# Mutations in a minibinder against a TonB C-terminal domain-containing protein

The target was a TonB C-terminal domain-containing protein from Acetobacteraceae.

Target sequence: MKKFLLLVSVVGLSGGAFAHAEVAGASQLLTKGPVYPAAMLVKNETGHVTLTADIDKTGHTVNCQIIATTNPGFNESALDYCRRELYRPAARNGHPVVEHRHRINVDFSLDK

Starting binder sequence: SNDQRAENKRKAQEEFDLLKPVLAKLDGKANDLKAMGKLGPEARKELRKVTDRNEILEQQLDSDTMKDVDPKDIAELQAKAAKTRKKLEALAAQ

Modelled complex:
């Protein structure tokens, strides 16, 4: 079971950090994506924004920060998206915990 | 507050007003592609780009940003975007 065992043991598994099998990372619940700024549509501009946020025990994002952007014209939309996000909070032994510096990548593409 | 509500409405209207010329350009490109007759590979790449842009515009019209725009104005632009989408689908099917 060569590749099968690798896939099962790896994260091909839908499980979170299972070296700590009782630890699950936060998972996104909100289905609406970021809003494409109309000004960027007019200009045919694209971009990618990387943010971090802490996810509190109730599943809300706090301290949204942009750590990289290819085009500042998307920054406000990416921050608004980050602030609207709702997660199932991270858990340790079945109890919600704060996840720090959860990475969020937002892609703004015209060829979806 | 009344000031915040007015500002939210102004921002939403500005976003909506920018979408009108975007749709007009997309519809114009669809008509140009239709006038070409049989589409070669480069024209089919353009067709895909126009199609993707029209889809993004339709998604934007459904966004929470548009909730402060007059629903009749939203529906009118949505209807125009749907007509453009149908032209693009017909071209893609050739």
């Amino acid at each position: 079971m060569k590749k099968f065992l690798l896939l099962v043991s790896v994260v091909g598994l839908s499980g979170g950090a299972f070296a700590h099998a009782e630890v699950a990372g936060a998972s996104q619940l909100l289905t609406k994506g970021p809003v494409y700024p109309a000004a960027m549509l007019v200009k045919n501009e694209t971009g990618h924004v990387t943010l971090t946020a802490d996810i509190d025990k109730t599943g809300h994002t706090v301290n949204c920060q942009i750590i990289a952007t290819t085009n500042p014209g998307f920054n406000e939309s990416a921050l608004d998206y980050c602030r609207r996000e709702l997660y199932r909070p991270a858990a340790r032994n079945g109890h919600p915990v704060v996840e720090h510096r959860h990475r969020i990548n937002v892609d703004f593409s015209l060829d979806k | 507050s009344n000031d915040q509500r007015a500002e939210n409405k102004r921002k939403a209207q500005e976003e909506f007003d920018l979408l009108k010329p975007v749709l007009a350009k997309l519809d114009g490109k669809a008509n140009d592609l239709k006038a070409m007759g049989k589409l070669g590979p480069e024209a089919r790449k353009e067709l895909r780009k126009v199609t993707d842009r029209n889809e993004i515009l339709e998604q934007q019209l459904d966004s929470d940003t548009m909730k402060d725009v007059d629903p009749k104005d939203i529906a009118e632009l949505q209807a125009k975007a749907a007509k453009t989408r149908k032209k693009l689908e017909a071209l893609a099917a050739q």

All structures and changes in binding described here were predicted by computation, and none was measured.

## Glu46Thr

Computationally, the binder carrying Glu46Thr bound comparably to the starting design, which remained the running best. Neither glutamate nor threonine at this position in helix 2 made a steady contact with the target, which probably explains why the loss of length and charge was tolerated.

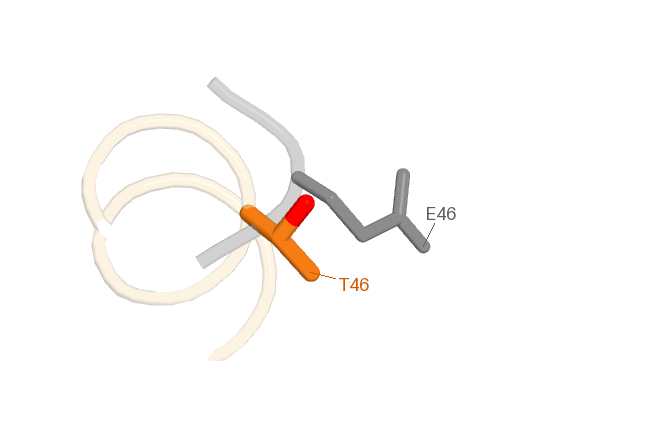
Glu46Thr, with the old side chain gray and the new one orange; target residues, blue in the close-ups, are too distant to appear here. The close-ups each come from a single predicted structure, whose polar contacts are dashed; the text follows the consensus of the predictions, so the two can differ.

## Gln60Ile

With Gln60Ile, the binder was predicted to bind less avidly than the running best. Gln60, in helix 2, had formed a hydrogen bond to the backbone of target Tyr36, which an isoleucine side chain cannot do. The mutant could not be placed on the target with confidence, suggesting that the interface as it then stood could not spare that bond.

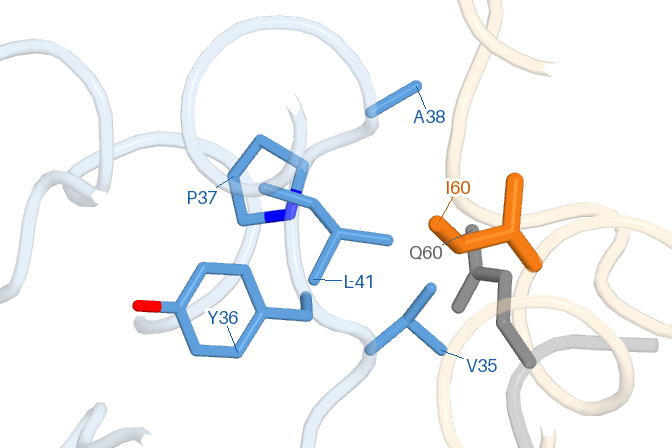
Gln60Ile beside target Val35, Tyr36, Pro37, Ala38 and Leu41.

## Val22Lys

The takeaway for Val22Lys was that predicted binding held steady. Val22, in helix 1, had rested against target Leu41 and Val42. Lysine kept both contacts, presumably through its hydrocarbon stem, and added hydrogen bonds to target Asn44 and the Leu41 backbone. Elsewhere, binder Asp52 gained a hydrogen bond to the backbone of target Lys112, while binder Leu18 lost touch with target Val42. The new bonds may have done little more than replace bonds to water, and the mutation was not kept.

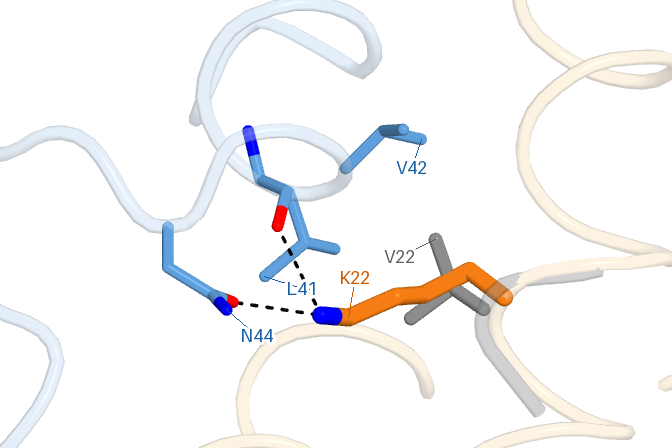
Val22Lys with target Leu41, Val42 and Asn44.

## Ala79Lys

In the calculations, the Ala79Lys mutant bound about as well as the running best and did not replace it. Position 79 lay in helix 3, where neither side chain engaged the target consistently. The hydrogen bond from binder Asp52 to the backbone of target Lys112 appeared again, still without evident benefit.

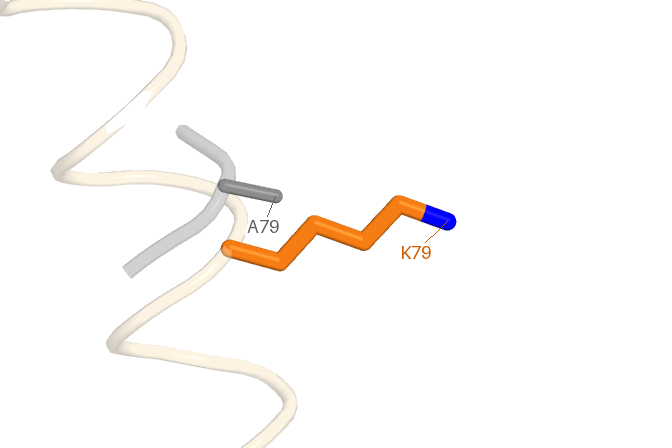
Ala79Lys, with no target residue near enough to be drawn.

## Leu18Phe

With Leu18Phe, the binder was expected to hold the target less tightly. From helix 1, Leu18 had packed against target Ala38, Ala39 and Val42, whereas the mutant had no reliable binding geometry. Both side chains are hydrophobic, so the difficulty may have been shape, with a rigid ring fitting this helical surface less well than leucine.

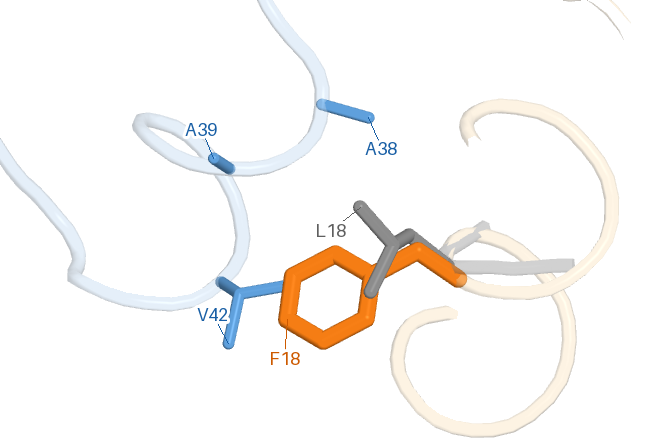
Leu18Phe laid onto the earlier design's pose, with target Ala38, Ala39 and Val42.

## Gln60Asn

For Gln60Asn, the prediction was that binding deteriorated. Asparagine retains the amide with which Gln60 had bonded to the backbone of target Tyr36, but is one methylene shorter. It may have fallen short of that backbone while offering little hydrophobic surface in return, although the modelled complex was too uncertain to show this.

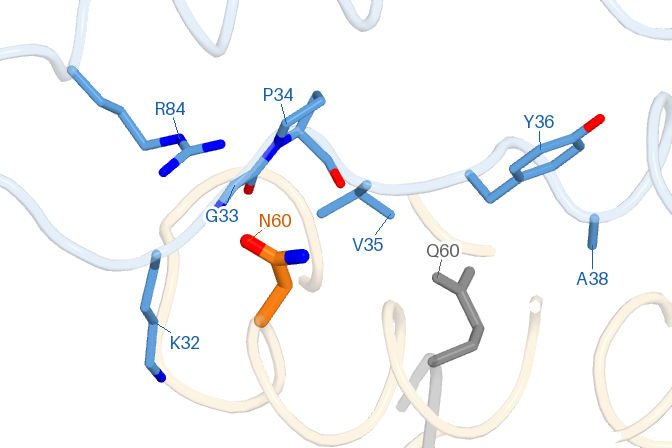
Gln60Asn superposed on the earlier design's pose, near target residues including Val35, Tyr36 and Ala38.

## Arg53Met

Computationally, the binder carrying Arg53Met bound less favorably than the running best. Arg53, in helix 2, had hydrogen-bonded to target Asn44 and leaned on target Leu110. No dependable pose emerged for the mutant. Methionine offers a long nonpolar chain but neither a charge nor a hydrogen-bond donor, so the polar tip of arginine was probably what was missed.

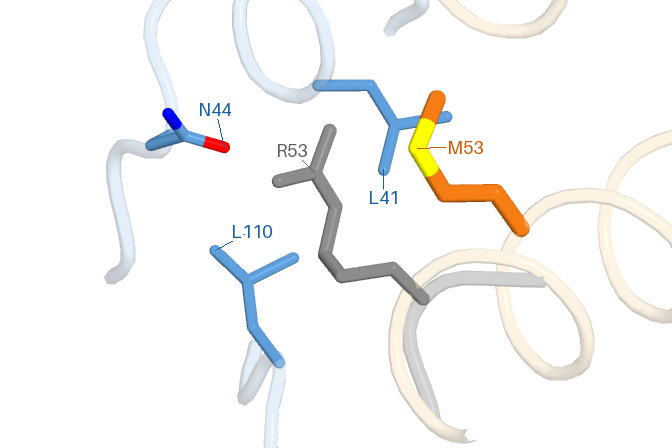
Arg53Met laid onto the earlier design's pose, with target Leu41, Asn44 and Leu110.

## Arg53Lys

With Arg53Lys, the binder was predicted to bind much as before, and the running best was unchanged. In a different pose, lysine preserved the hydrogen bond to target Asn44 and packed against target Leu41 in place of Leu110. Set beside methionine, this suggested that the position called for a long, positively charged hydrogen-bond donor.

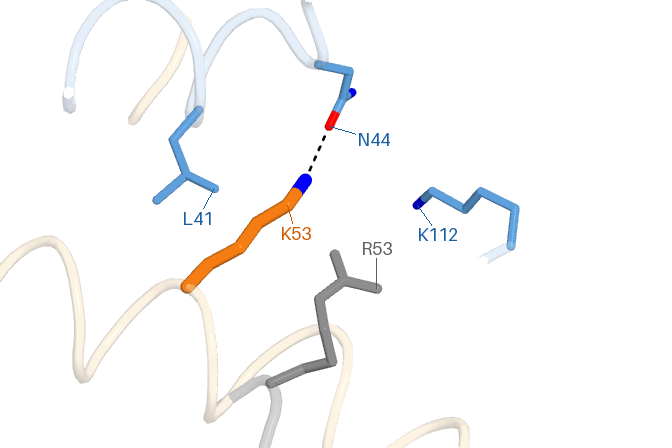
Arg53Lys with target Leu41, Asn44 and Lys112, the old binder laid onto the new pose.

## Arg48Glu

The upshot of Arg48Glu was a decline in predicted binding. Arg48, in helix 2, had made no lasting contact with the target, and the mutant's placement was uncertain, so the contacts did not explain the result. A longer-range effect of reversing the charge was one possibility.

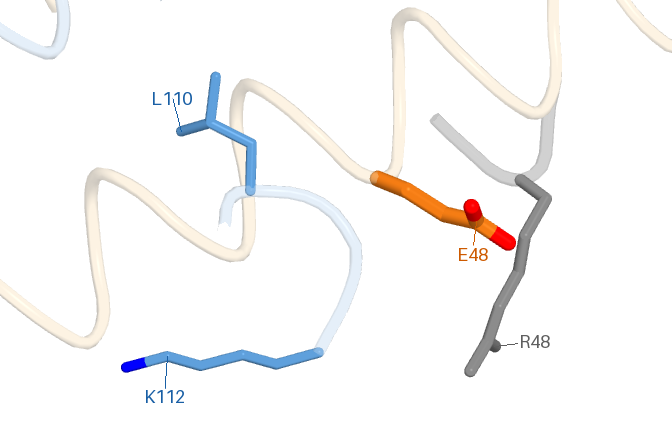
Arg48Glu superposed on the earlier design's pose, with target Leu110 and Lys112.

## Val22Phe

In the model, the binder carrying Val22Phe bound far more favorably than the running best. Phenylalanine touched the same target residues as valine, Leu41 and Val42, but its broad ring probably buried more of their hydrophobic surface than either valine or the slender lysine had.

Other contacts shifted as well. Binder Lys11 formed a salt bridge with target Glu76, binder Asp52 hydrogen-bonded to the backbone of target Asp111, and binder Arg53 settled against target Leu41, while binder Leu18 lost contact with target Val42. The mutant became the running best, and Phe22 was carried forward.

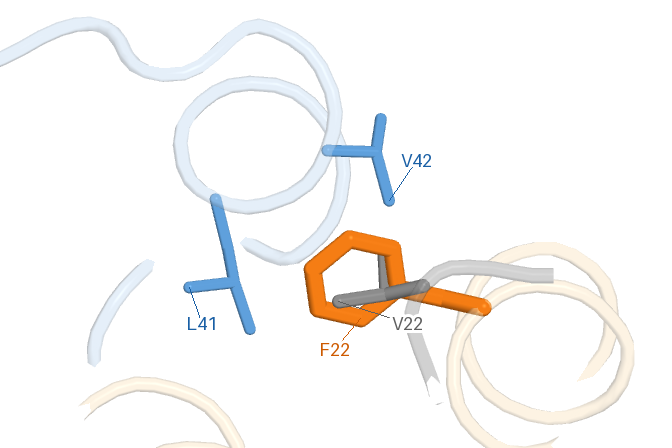
Val22Phe with target Leu41 and Val42.

## Asp52Ser

With Asp52Ser, the binder was expected to bind about as avidly as the new running best. Asp52, in helix 2, had bonded to the backbone of target Asp111 while sitting close to that residue's negative charge. Serine removed this pairing of like charges and hydrogen-bonded to the backbone of target Leu110, a residue against which binder Arg53 and Ile56 now packed. The exchange appeared to be even, and aspartate was retained.

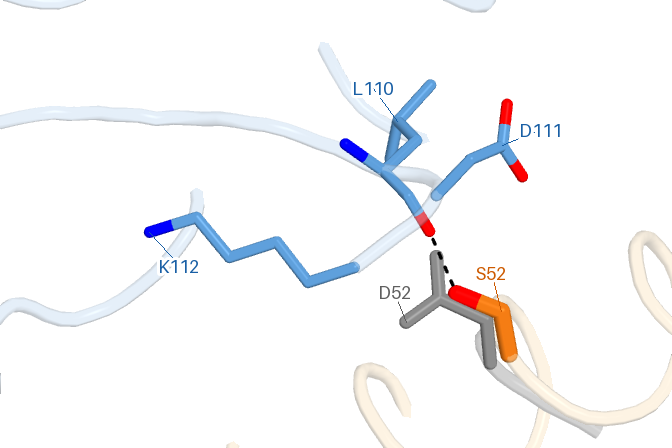
Asp52Ser beside target Leu110, Asp111 and Lys112.

## Ile56Trp

The takeaway for Ile56Trp was that predicted binding deteriorated sharply. Ile56, in helix 2, had nestled against target Tyr36 and Leu41, and with tryptophan no well-defined complex was obtained. The bulky indole probably could not fit a space that isoleucine already filled.

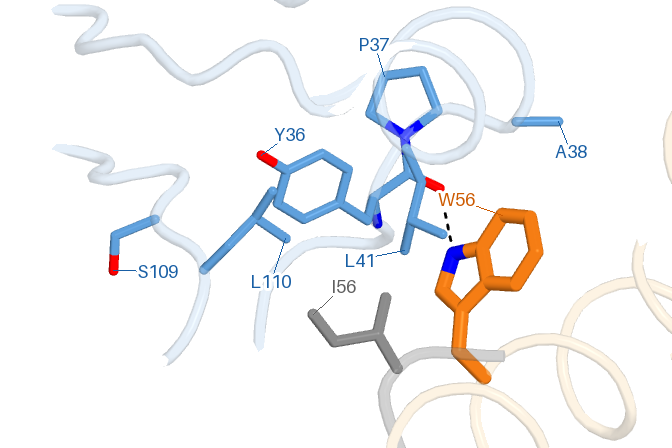
Ile56Trp among target residues including Tyr36, Leu41 and Leu110.

## Leu57Trp

Computationally, the Leu57Trp mutant bound far less favorably than the running best. Leu57, in helix 2, had only grazed target Leu41, and the mutant could not be positioned reliably. So slight a contact did not account for so large a loss. Tryptophan may instead have disturbed the packing of the binder's own helices.

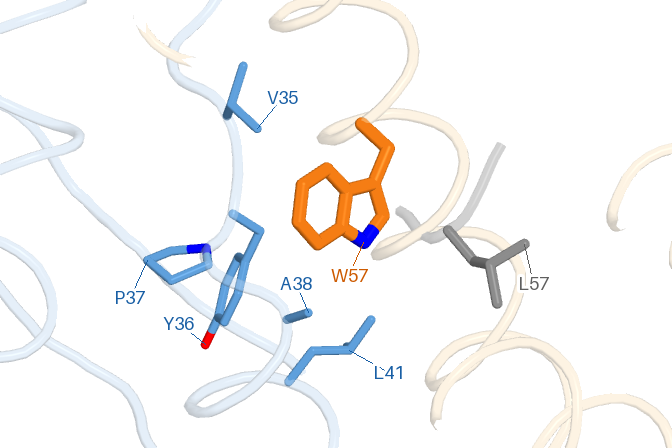
Leu57Trp laid onto the earlier design's pose, near target residues including Tyr36, Ala38 and Leu41.

## Lys49Arg

With Lys49Arg, the modelled binder held the target about as firmly as before. Lys49, in helix 2, had just brushed target Asp111, and arginine packed against it more fully. The charge was conserved, and the closer contact apparently added little, so the mutation was not adopted.

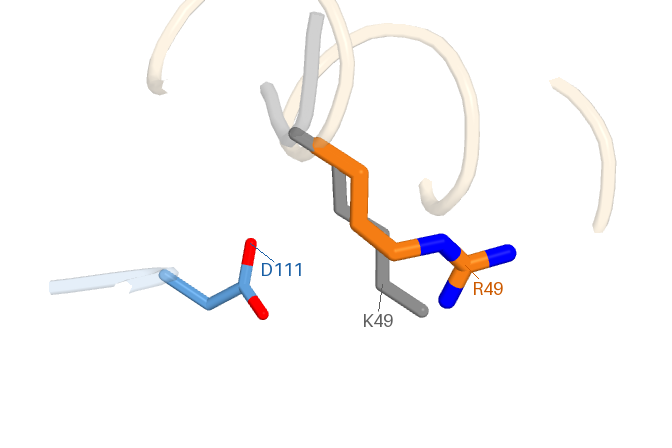
Lys49Arg next to target Asp111.

## Glu15Lys

For Glu15Lys, the result was a steep fall in predicted binding. Glu15, in helix 1, had both packed against target Ala38 and hydrogen-bonded to its backbone. Lysine kept only the packing. The salt bridge from binder Lys11 to target Glu76 also disappeared, and binder Arg53 traded target Leu41 for Leu110. A carboxylate can accept a hydrogen bond from a backbone NH, whereas lysine's ammonium group cannot, so the mutation probably removed an important anchor.

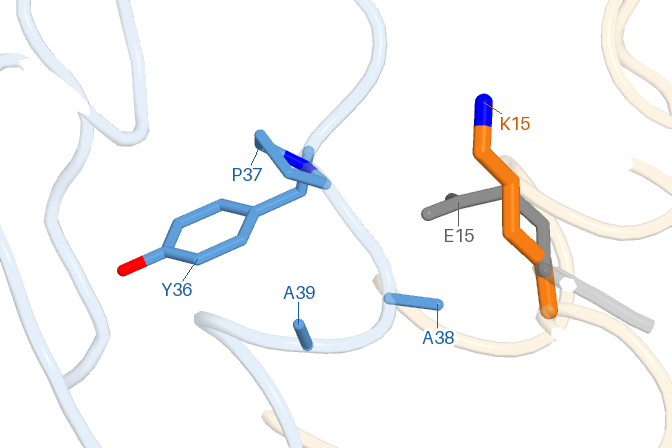
Glu15Lys with target Tyr36, Pro37, Ala38 and Ala39.

## Arg53Gly

By computation, the binder carrying Arg53Gly bound less well than the running best. In that design, Arg53 packed against target Leu41, hydrogen-bonded to target Asn44 and formed a salt bridge with target Asp111. Glycine kept none of these interactions, and the pose changed. This again pointed to a need for a long cationic side chain, although glycine may also have loosened the helix.

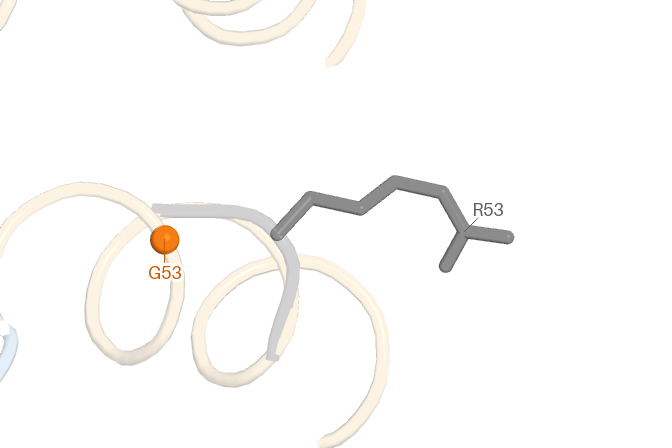
Arg53Gly, with the old binder laid onto the new pose and no target residue close enough to be drawn.

## Leu57Met

With Leu57Met, the binder was predicted to bind far less avidly. Leucine's glancing contact with target Leu41 again offered little explanation, and the mutant's binding geometry was unresolved. Since methionine is close to leucine in size, bulk alone could not account for both results at this position. Leucine's branched shape may have been needed to support neighboring interface residues.

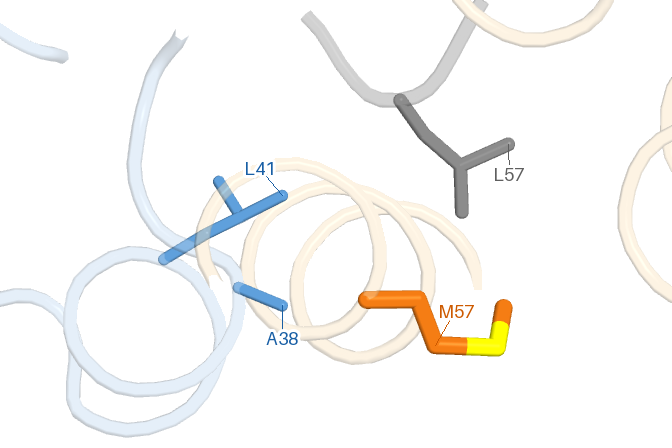
Leu57Met superposed on the earlier design's pose, with target Ala38 and Leu41.

## Ser63Met

The upshot of Ser63Met was that computed binding worsened greatly. Ser63, in the loop after helix 2, had lain against target Val35, whereas the mutant yielded no trustworthy pose. Methionine might have been too large for this close approach, or might have altered the conformation of the loop.

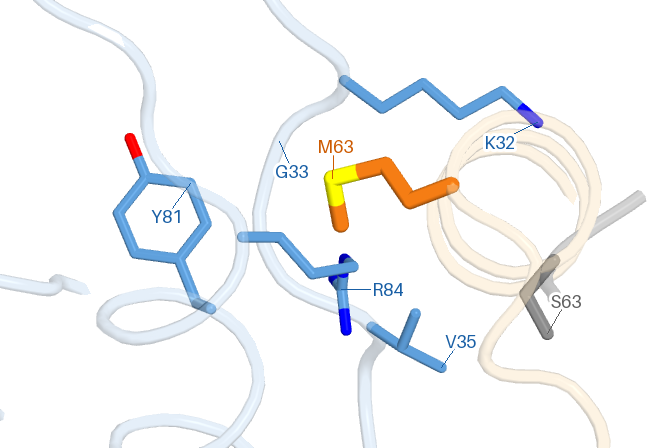
Ser63Met laid onto the earlier design's pose, with target Lys32, Gly33, Val35, Tyr81 and Arg84.

## Gln60Ile in the Phe22 background

Computationally, the binder carrying Gln60Ile bound more favorably than the running best. Gln60 had packed against target Tyr36 and hydrogen-bonded to its backbone. Isoleucine gave up the bond but packed against both target Tyr36 and Ala38. Binder Arg53 and Ile56 gained contact with target Leu110, while binder Leu18 drew away from target Ala38 and binder Asp52 lost its bond to the backbone of target Asp111.

The same mutation had lowered predicted binding in the starting design, and the two backgrounds differed only at position 22. Phe22 plausibly secured the complex enough for hydrophobic packing to replace the hydrogen bond. The mutation was kept.

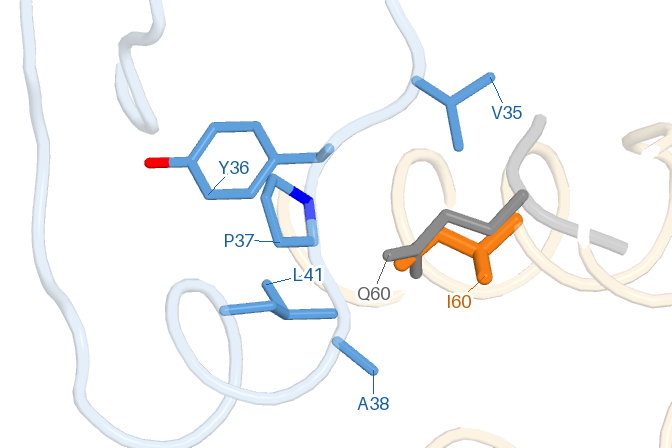
Gln60Ile in the Phe22 background, with target Val35, Tyr36, Pro37, Ala38 and Leu41.

## Val22Phe+Gln60Ile and the target's preferences

The best design overall was Val22Phe+Gln60Ile, which had a confidently modelled interface and was predicted to bind far better than the starting design.

Final binder sequence: SNDQRAENKRKAQEEFDLLKPFLAKLDGKANDLKAMGKLGPEARKELRKVTDRNEILEQILDSDTMKDVDPKDIAELQAKAAKTRKKLEALAAQ

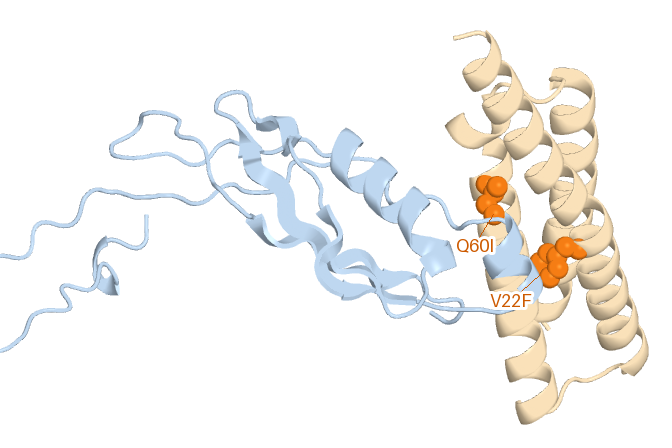
The whole final complex, with the target pale blue, the binder pale orange and the side chains of Val22Phe+Gln60Ile as orange spheres.

The predictions favored a binder whose first two helices covered the target's largely hydrophobic stretch from Val35 to Val42. An aromatic ring at binder position 22 suited target Leu41 and Val42, while binder Leu18, Leu19 and Ile56 supplied aliphatic packing. At binder position 60, isoleucine was preferred when Phe22 was present, and glutamine when it was not.

Around this patch, the predictions favored a hydrogen-bond acceptor, glutamate, at binder position 15 for the backbone of target Ala38, and a long cationic donor at position 53 for target Asn44. Binder positions 46, 49, 52 and 79 tolerated the substitutions tried, without gain. On the binder, the models argued against enlarging Leu18, Ile56 or Ser63, shortening Gln60 to asparagine, reversing the charge of Glu15 or Arg48, removing the charge of Arg53, and replacing Leu57, however little it touched the target.